Interviewer: What chemical problem does this site pose?

Designer: The target, a bacterial YHS domain protein, presents a hydrophobic patch of phenylalanine, isoleucine and leucine side chains bordered by charges of both signs. A binder has to cover the greasy surface while accommodating the polar rim. All the structures and binding effects here are computed estimates that only experiments could confirm.

Interviewer: The target sequence is: MTTDSHDPLHDNHQEGQLSMTQNHPPELQGHCPVAYFAVGEPMKGDPQFSSTHDGKVYHFANEEAKQEFDTNPDRYIPAYGGQCAFGISIDKEFEACPTNFKIIDGKLHLFLKNDETDALELWNREDEAKCLANADRHWSARR

The starting nanobody, numbered sequentially along its chain, is: DVQLQASGGGSVQAGGSLRLSCVASQNITRFSLLGWYRQVPGSQRERVALIFAGVINYAGSVEGRFTISRDNAKNSIYLQMNNLKPEDSAVYYCRADGSGEYWGQGTQVTVSS

A model of the two together, with the target as the first chain:
């Protein structure tokens, strides 16, 4: 019973595994960027449904979400590189929590959340138009 | 429950200085955001200065003239306002946030031209 057509070399074909491999974790901690829009909730993606866009790796909840992203990636990539929007509005980078989000003017925005701070709550207590203008200005200066 | 008591407002000629104080009834180190906001009648409250997670930020209109600071031992937040202009006239409110939202009662600043 040695005729199993499973080929270990195909299964182990990993790019860069034996060289100076850089770690390329998925954006949004592996959450599907399409799900925020399609179902209004953060959902973990499956690594089997993956795309690379501008050198960044995204996982998707299913094949349909992957195809939608591949067709229209700019609709779904998060604002400010996925950084906390409140932080960018004050010219500071904080890692955002993928479950702490708001869709503003058709764009996914993410916010820091930990045991001490909920930056989405802070953001909602500000003048949102001014926060967005400040964040856009600071983000543009970083590129 | 946290109480914030703001003080230090008053009337001053353009070019003058004022120092606002805000005393909290609890330890201010528990808050991730400390700040000063201002409001003129008929307008929304606007951010003037804040300390968020150790980062200080100022509105562009006050940068270089105003300085926010804190004294944890006195549970106090300050706003030093230098080179005041008539457009700085407003009610100034201190804010502590991040584990509940709290505002001071406001202190009036009036700058005469």
């Amino acid at each position: 019973m040695t005729t199993d057509s499973h080929d270990p070399l195909h299964d182990n074909h990993q790019e860069g595994q034996l060289s100076m491999t850089q770690n390329h974790p998925p954006e949004l901690q592996g959450h599907c960027p399409v799900a925020y829009f399609a179902v209004g909730e953060p959902m973990k993606g499956d690594p089997q449904f993956s795309s690379t866009h501008d050198g960044k790796v995204y996982h998707f909840a299913n094949e349909e979400a992957k195809q939608e992203f591949d067709t229209n990636p700019d609709r779904y990539i998060p604002a400010y590189g996925g950084q906390c929007a409140f932080g960018i509005s004050i010219d500071k980078e904080f890692e955002a929590c993928p479950t702490n989000f708001k869709i503003i003017d058709g764009k996914l925005h993410l916010f820091l959340k930990n045991d001490e701070t909920d930056a989405l709550e802070l953001w909602n207590r500000e003048d949102e138009a001014k926060c967005l203008a400040n964040a856009d200005r600071h983000w543009s200066a970083r590129r | 429950d946290v109480q914030l008591q703001a003080s230090g407002g008053g009337s001053v000629q353009a070019g003058g200085s004022l120092r606002l104080s805000c005393v909290a009834s609890q330890n201010i180190t528990r808050f991730s955001l400390l700040g000063w906001y201002r409001q003129v009648p008929g307008s929304q409250r606007e951010r003037v200065a804040l300390i968020f997670a150790g980062v200080i930020n100022y509105a562009g209109s006050v940068e270089g003239r105003f300085t926010i600071s804190r004294d944890n031992a006195k549970n106090s937040i300050y706003l030093q306002m230098n080179n005041l202009k008539p457009e700085d006239s407003a009610v100034y409110y201190c804010r502590a946030d991040g584990s509940g939202e709290y505002w001071g009662q406001g202190t009036q600043v009036t700058v005469s031209s």

How do they meet?

Designer: Binder F52, in CDR2, lies across target F86, I90, F94, T117 and L122. In CDR3, binder R95 pairs with target E126, while D97 and E101 pair with target R125.

Interviewer: Say what E101→T does to the interaction.

Designer: It is predicted to loosen it. Binder E101 lies against target R125 and forms a salt bridge, which a short, neutral threonine cannot do. The variant has no reliable placement, so that explanation is tentative. The start remains the working design.

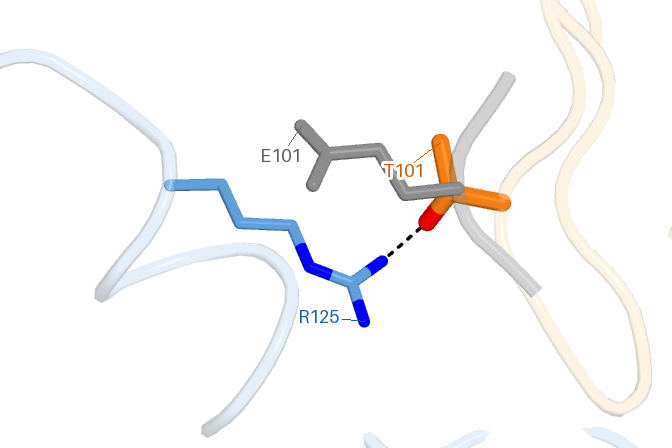
E101→T near target R125, with the old side chain gray, the new one orange and target residues blue. The close-ups each come from a single predicted structure, whose polar contacts are dashed; the text follows the consensus of the predictions, so the two can differ.

Interviewer: How is binding affected by D97→Y?

Designer: Negatively, the prediction says. Binder D97 touches target L122 and bridges to R125. Tyrosine removes the charge and adds a bulky ring, and either could explain the loss, but its position is uncertain. We keep D97.

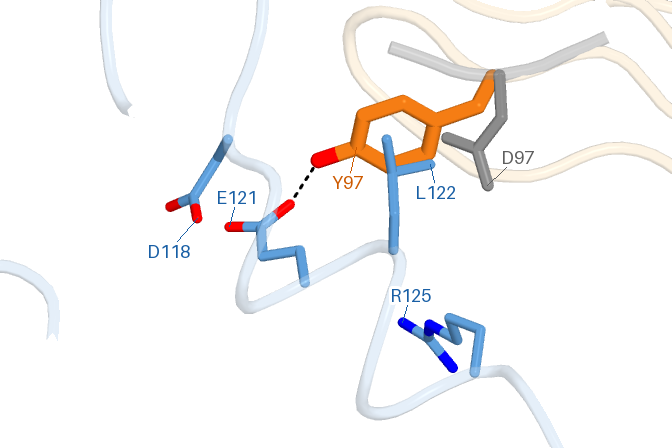
D97→Y beside target D118, E121, L122 and R125.

Interviewer: Would R30→K/V55→D/N57→T tighten or loosen the grip?

Designer: Tighten it, as modelled. In CDR2, T57 keeps the contact with target I90 and adds a hydrogen bond to its backbone. D55 rests against target K92 as valine did, and CDR1 position 30 has no steady partner before or after. Binder framework R47 gains hydrogen bonds to target S89, while binder L33 and L50 lose contact with F86 and I90, respectively. The added hydrogen bonds may outweigh the lost packing, though no single mutation can take credit. This becomes the working design.

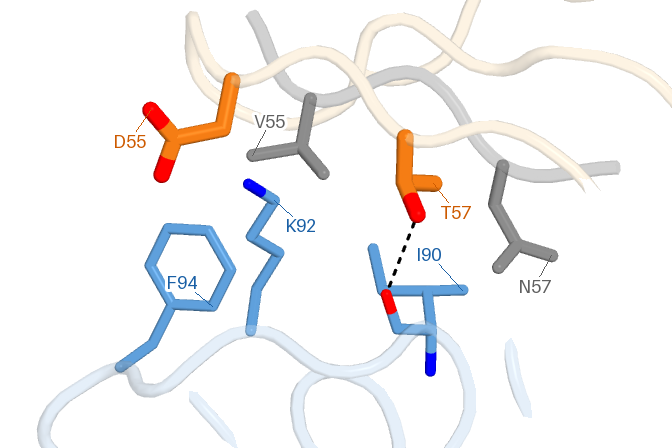
V55→D/N57→T near target I90, K92 and F94.

Interviewer: Is binding preserved in the D55→E/T57→I/R95→E variant?

Designer: No, predicted binding is greatly reduced, and the complex is too uncertain to read new contacts. Isoleucine lacks the hydroxyl of T57, and E55 lengthens the side chain by target K92. E95 puts an acid where arginine paired with target E126, so repulsion is a plausible culprit. All three are discarded.

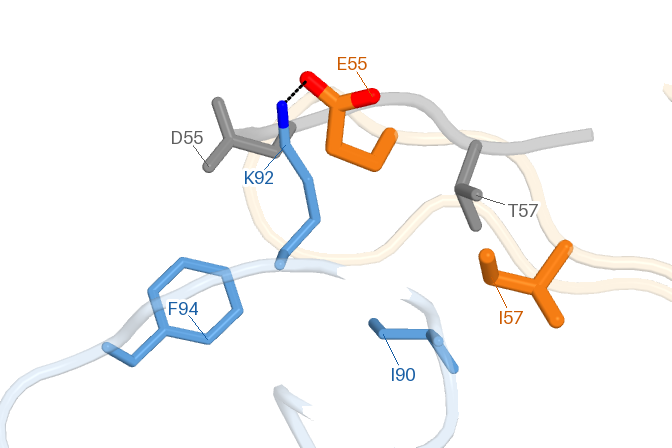
D55→E/T57→I near target I90, K92 and F94.

Interviewer: Does S32→E/L33→D/D97→N help or hurt?

Designer: It is expected to hurt. In CDR1, S32 touches target T117 and L33 touches L122. Acids there may be costly to bury, and N97 gives up the charge that pairs with target R125. With no dependable model of the complex, I can't separate these effects. The working design stands.

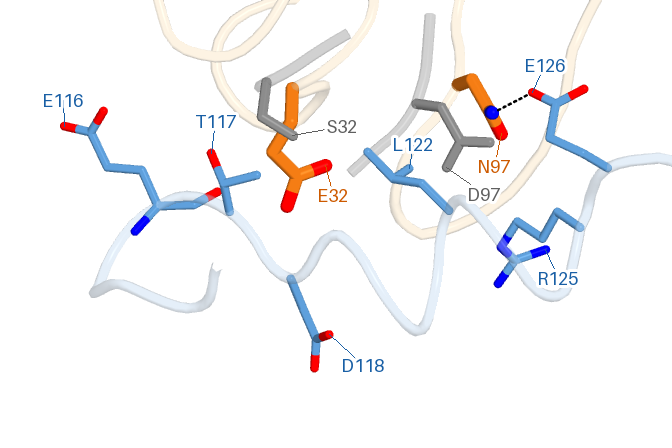
S32→E/D97→N near target E116, T117, L122 and R125.

Interviewer: What does A53→Q do to the interaction?

Designer: It tightens it in the prediction. Alanine at this CDR2 position reaches only target F94. Glutamine keeps that contact, extends to L112 and hydrogen-bonds to T117. Its carbon stem and polar tip seem well suited to the edge of a hydrophobic patch. Q53 is carried forward.

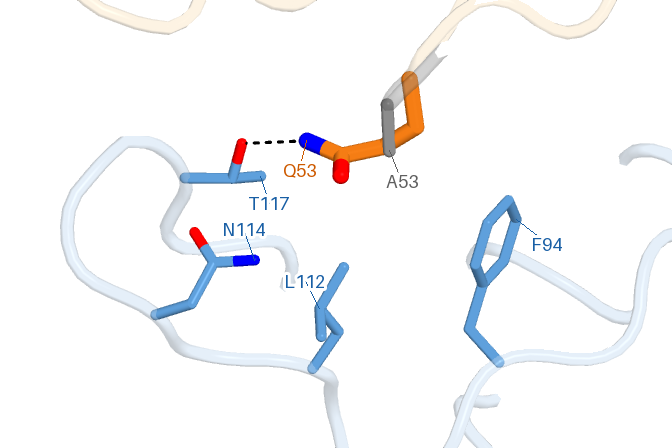
A53→Q among target F94, L112, N114 and T117.

Interviewer: How is binding affected by G98→A?

Designer: It isn't, really, by the computed estimate. This CDR3 glycine only grazes the target, whereas alanine's backbone hydrogen-bonds to target R125. Binder L33, Q44 and Q53 also gain contacts, but binder S32 loses its hydrogen bond to T117 and E101 its salt bridge to R125. The gains and losses may cancel. We stay with glycine.

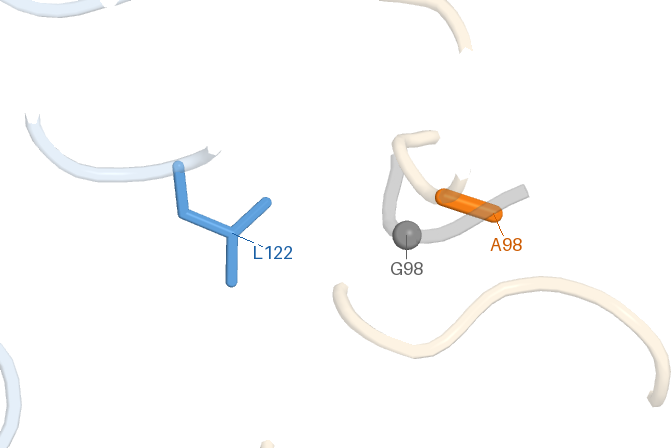
G98→A beside target L122.

Interviewer: Would S32→Q/Q53→R/D55→E tighten or loosen the grip?

Designer: The prediction is that it loosens, despite new salt bridges from binder R53 to target E116 and from E55 to target K92. Position 53 leaves target F94, and position 32 trades its hydrogen bond and packing with T117 for contact with E116. Charge pairs near solvent often contribute little, so they may not repay those losses. None of these is kept.

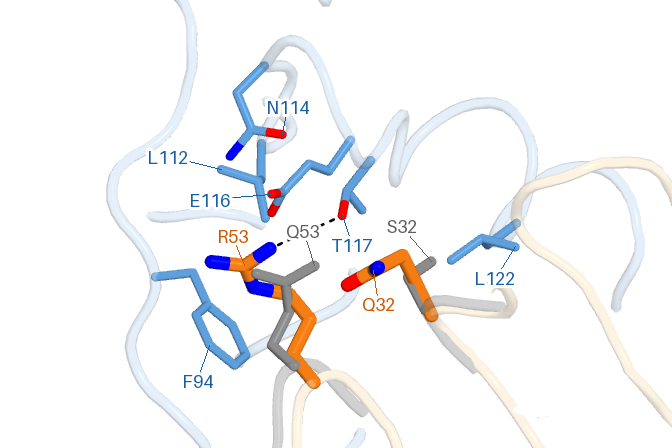
S32→Q/Q53→R near target F94, L112, E116 and T117.

Interviewer: Is binding preserved with Q53→L/D55→T/T57→N?

Designer: Yes, essentially preserved, as modelled. L53 holds target F94 but loses L112 and the hydrogen bond to T117, and N57 loses the bond to the I90 backbone. Meanwhile binder T55 and L50 pick up target I90, and binder L33 regains F86. Hydrophobic contact appears to compensate for the polar losses. The working design is unchanged.

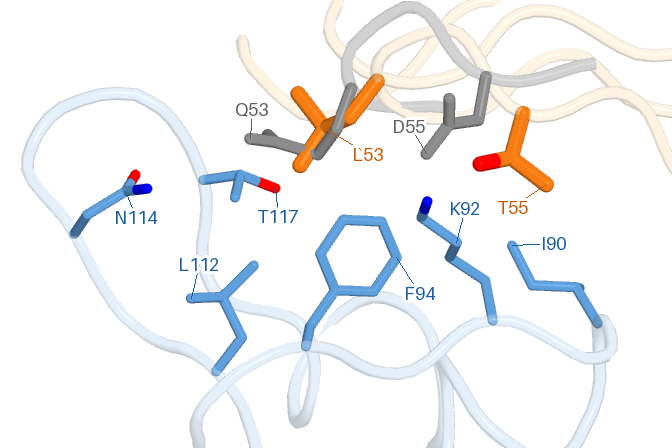
Q53→L/D55→T near target I90, K92, F94 and L112.

Interviewer: Does I56→E/G98→A/E101→T help or hurt?

Designer: It helps predicted binding. A98 again makes a backbone hydrogen bond to target R125, T101 gives up the salt bridge there, and CDR2 position 56 only skims target K92 before and after. Binder K30, L33 and Q44 gain contacts with target E116, F86 and K130, respectively, while S32 loses its hydrogen bond and D97 some packing.

Alone, G98→A is neutral and E101→T sets back the starting design, so context evidently matters. Perhaps the backbone bond makes E101 dispensable, but E56 could contribute too. All three enter the working design.

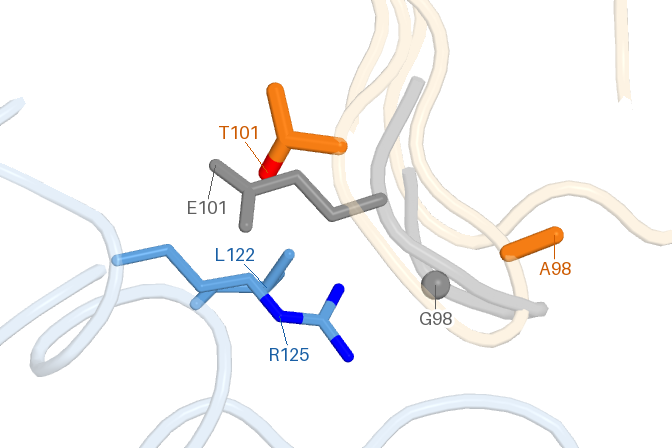
G98→A/E101→T near target L122 and R125.

Interviewer: Say what E56→W does to the interaction.

Designer: It loosens the modelled interaction. Tryptophan, like glutamate, hardly reaches target K92, and binder K30 loses contact with target E116. The local contacts don't explain much, though a large ring with nothing to bury against offers little. E56 stays.

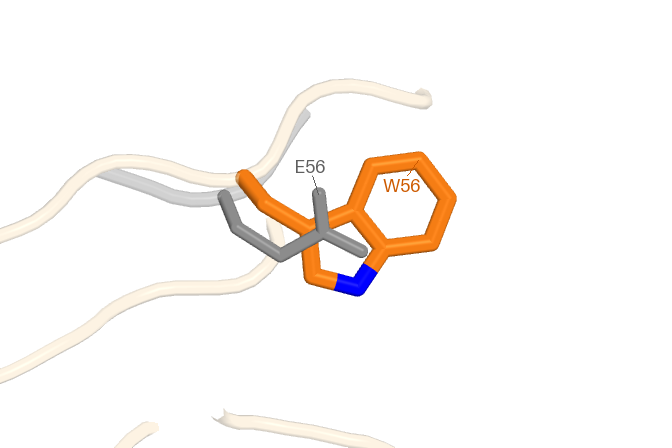
E56→W, with no target residue close enough to draw.

Interviewer: How is binding affected by S32→E/Q53→F/S99→D?

Designer: Very negatively in the prediction, with no trustworthy arrangement of the partners. Phenylalanine cannot make the hydrogen bonds that Q53 now forms with target N114 and T117. E32 brings an acid near target E116 and D118, and D99 alters a CDR3 residue whose backbone binds target R125. Any of these could contribute, and all are dropped.

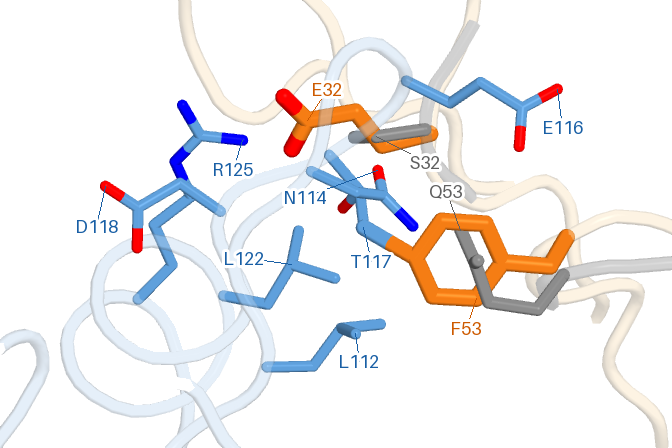
S32→E/Q53→F near target L112, N114, E116, T117 and D118.

Interviewer: Would S99→E tighten or loosen the grip?

Designer: Neither, going by the prediction. Both residues hydrogen-bond to target R125 through the backbone, and glutamate adds no salt bridge. That probably explains why the side chain matters little here. We retain serine.

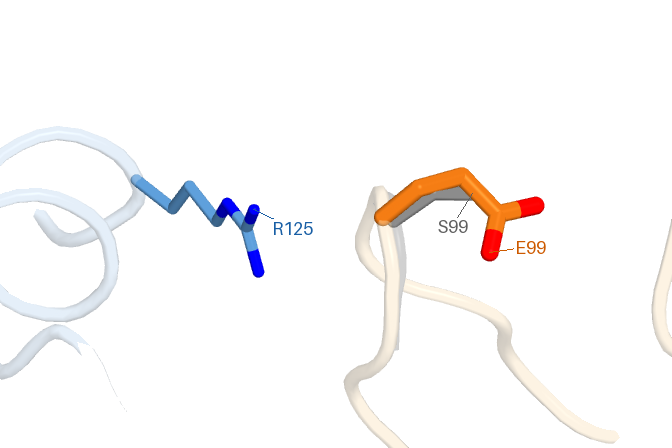
S99→E beside target R125.

Interviewer: Is binding preserved in the L50→P variant?

Designer: Preserved and improved, the model suggests. Leucine at this CDR2 position rests on target I90, which proline only brushes. However, binder S32 gains packing with target L122, R47 with S89 and F52 with A119, while binder K30, Q44 and R45 lose some contacts at the rim. A smaller, more rigid residue may let its neighbors settle closer. P50 joins the working design.

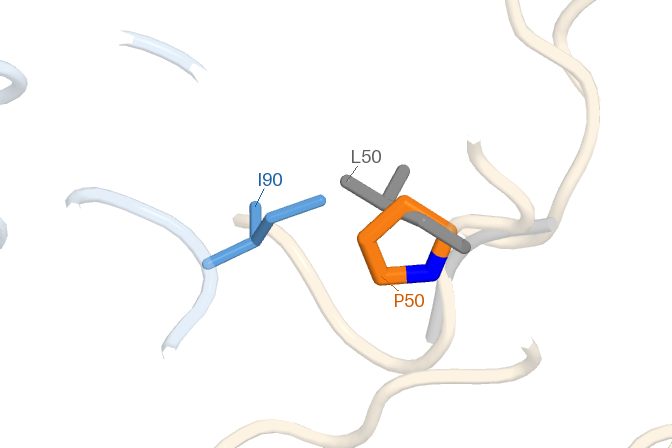
L50→P beside target I90.

Interviewer: Does R95→K help or hurt?

Designer: It hurts predicted binding badly. Lysine still forms the salt bridge with target E126, so the contacts don't account for the drop. Arginine's flat guanidinium group may provide a geometry that lysine cannot match. R95 stays.

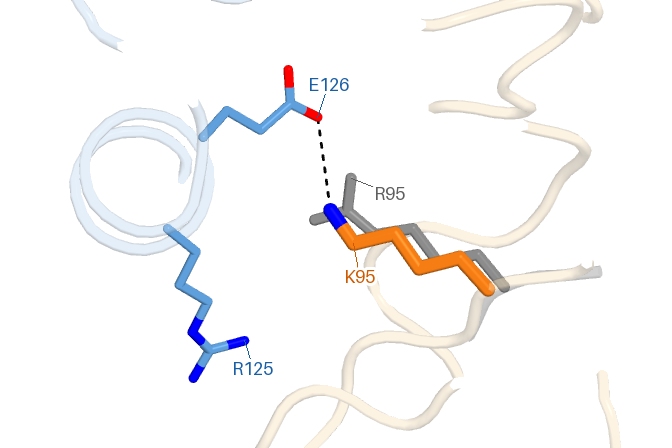
R95→K near target R125 and E126.

Interviewer: Which design comes out best overall?

Designer: The one carrying R30→K/L50→P/A53→Q/V55→D/I56→E/N57→T/G98→A/E101→T. It is predicted to bind far better than the start, with a confidently modelled interface.

Its sequence is: DVQLQASGGGSVQAGGSLRLSCVASQNITKFSLLGWYRQVPGSQRERVAPIFQGDETYAGSVEGRFTISRDNAKNSIYLQMNNLKPEDSAVYYCRADASGTYWGQGTQVTVSS

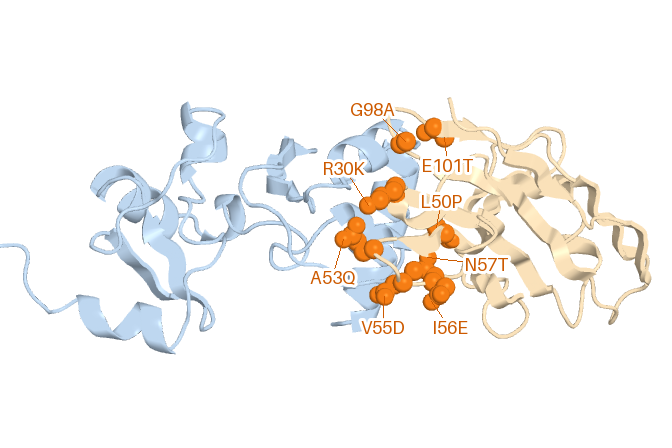
The final complex, with the target pale blue, the binder pale orange and side chains that differ from the start as orange spheres.

Interviewer: So what does this target want from a binder?

Designer: The predictions favor a hydrophobic center, with binder F52 and L33 covering target F86 and L122, and a compact proline at position 50. At the edge, they favor glutamine at 53, lying against target F94 and L112 while hydrogen-bonding to N114 and T117. Small S32 and T57 fit beside target T117 and I90, respectively.

On the charged rim, they favor arginine specifically at 95, joining binder R47 and Y37 around target E126. Target R125 is best met by aspartate at 97 and the backbone of residues 98 and 99.

They argue against replacing R95 or D97 and against tryptophan at 56. More tentatively, because those mutations come in groups, they discourage larger or acidic residues at 32 and an acid at 33. An extra salt bridge is no guarantee of better predicted binding when it comes at the expense of existing contacts.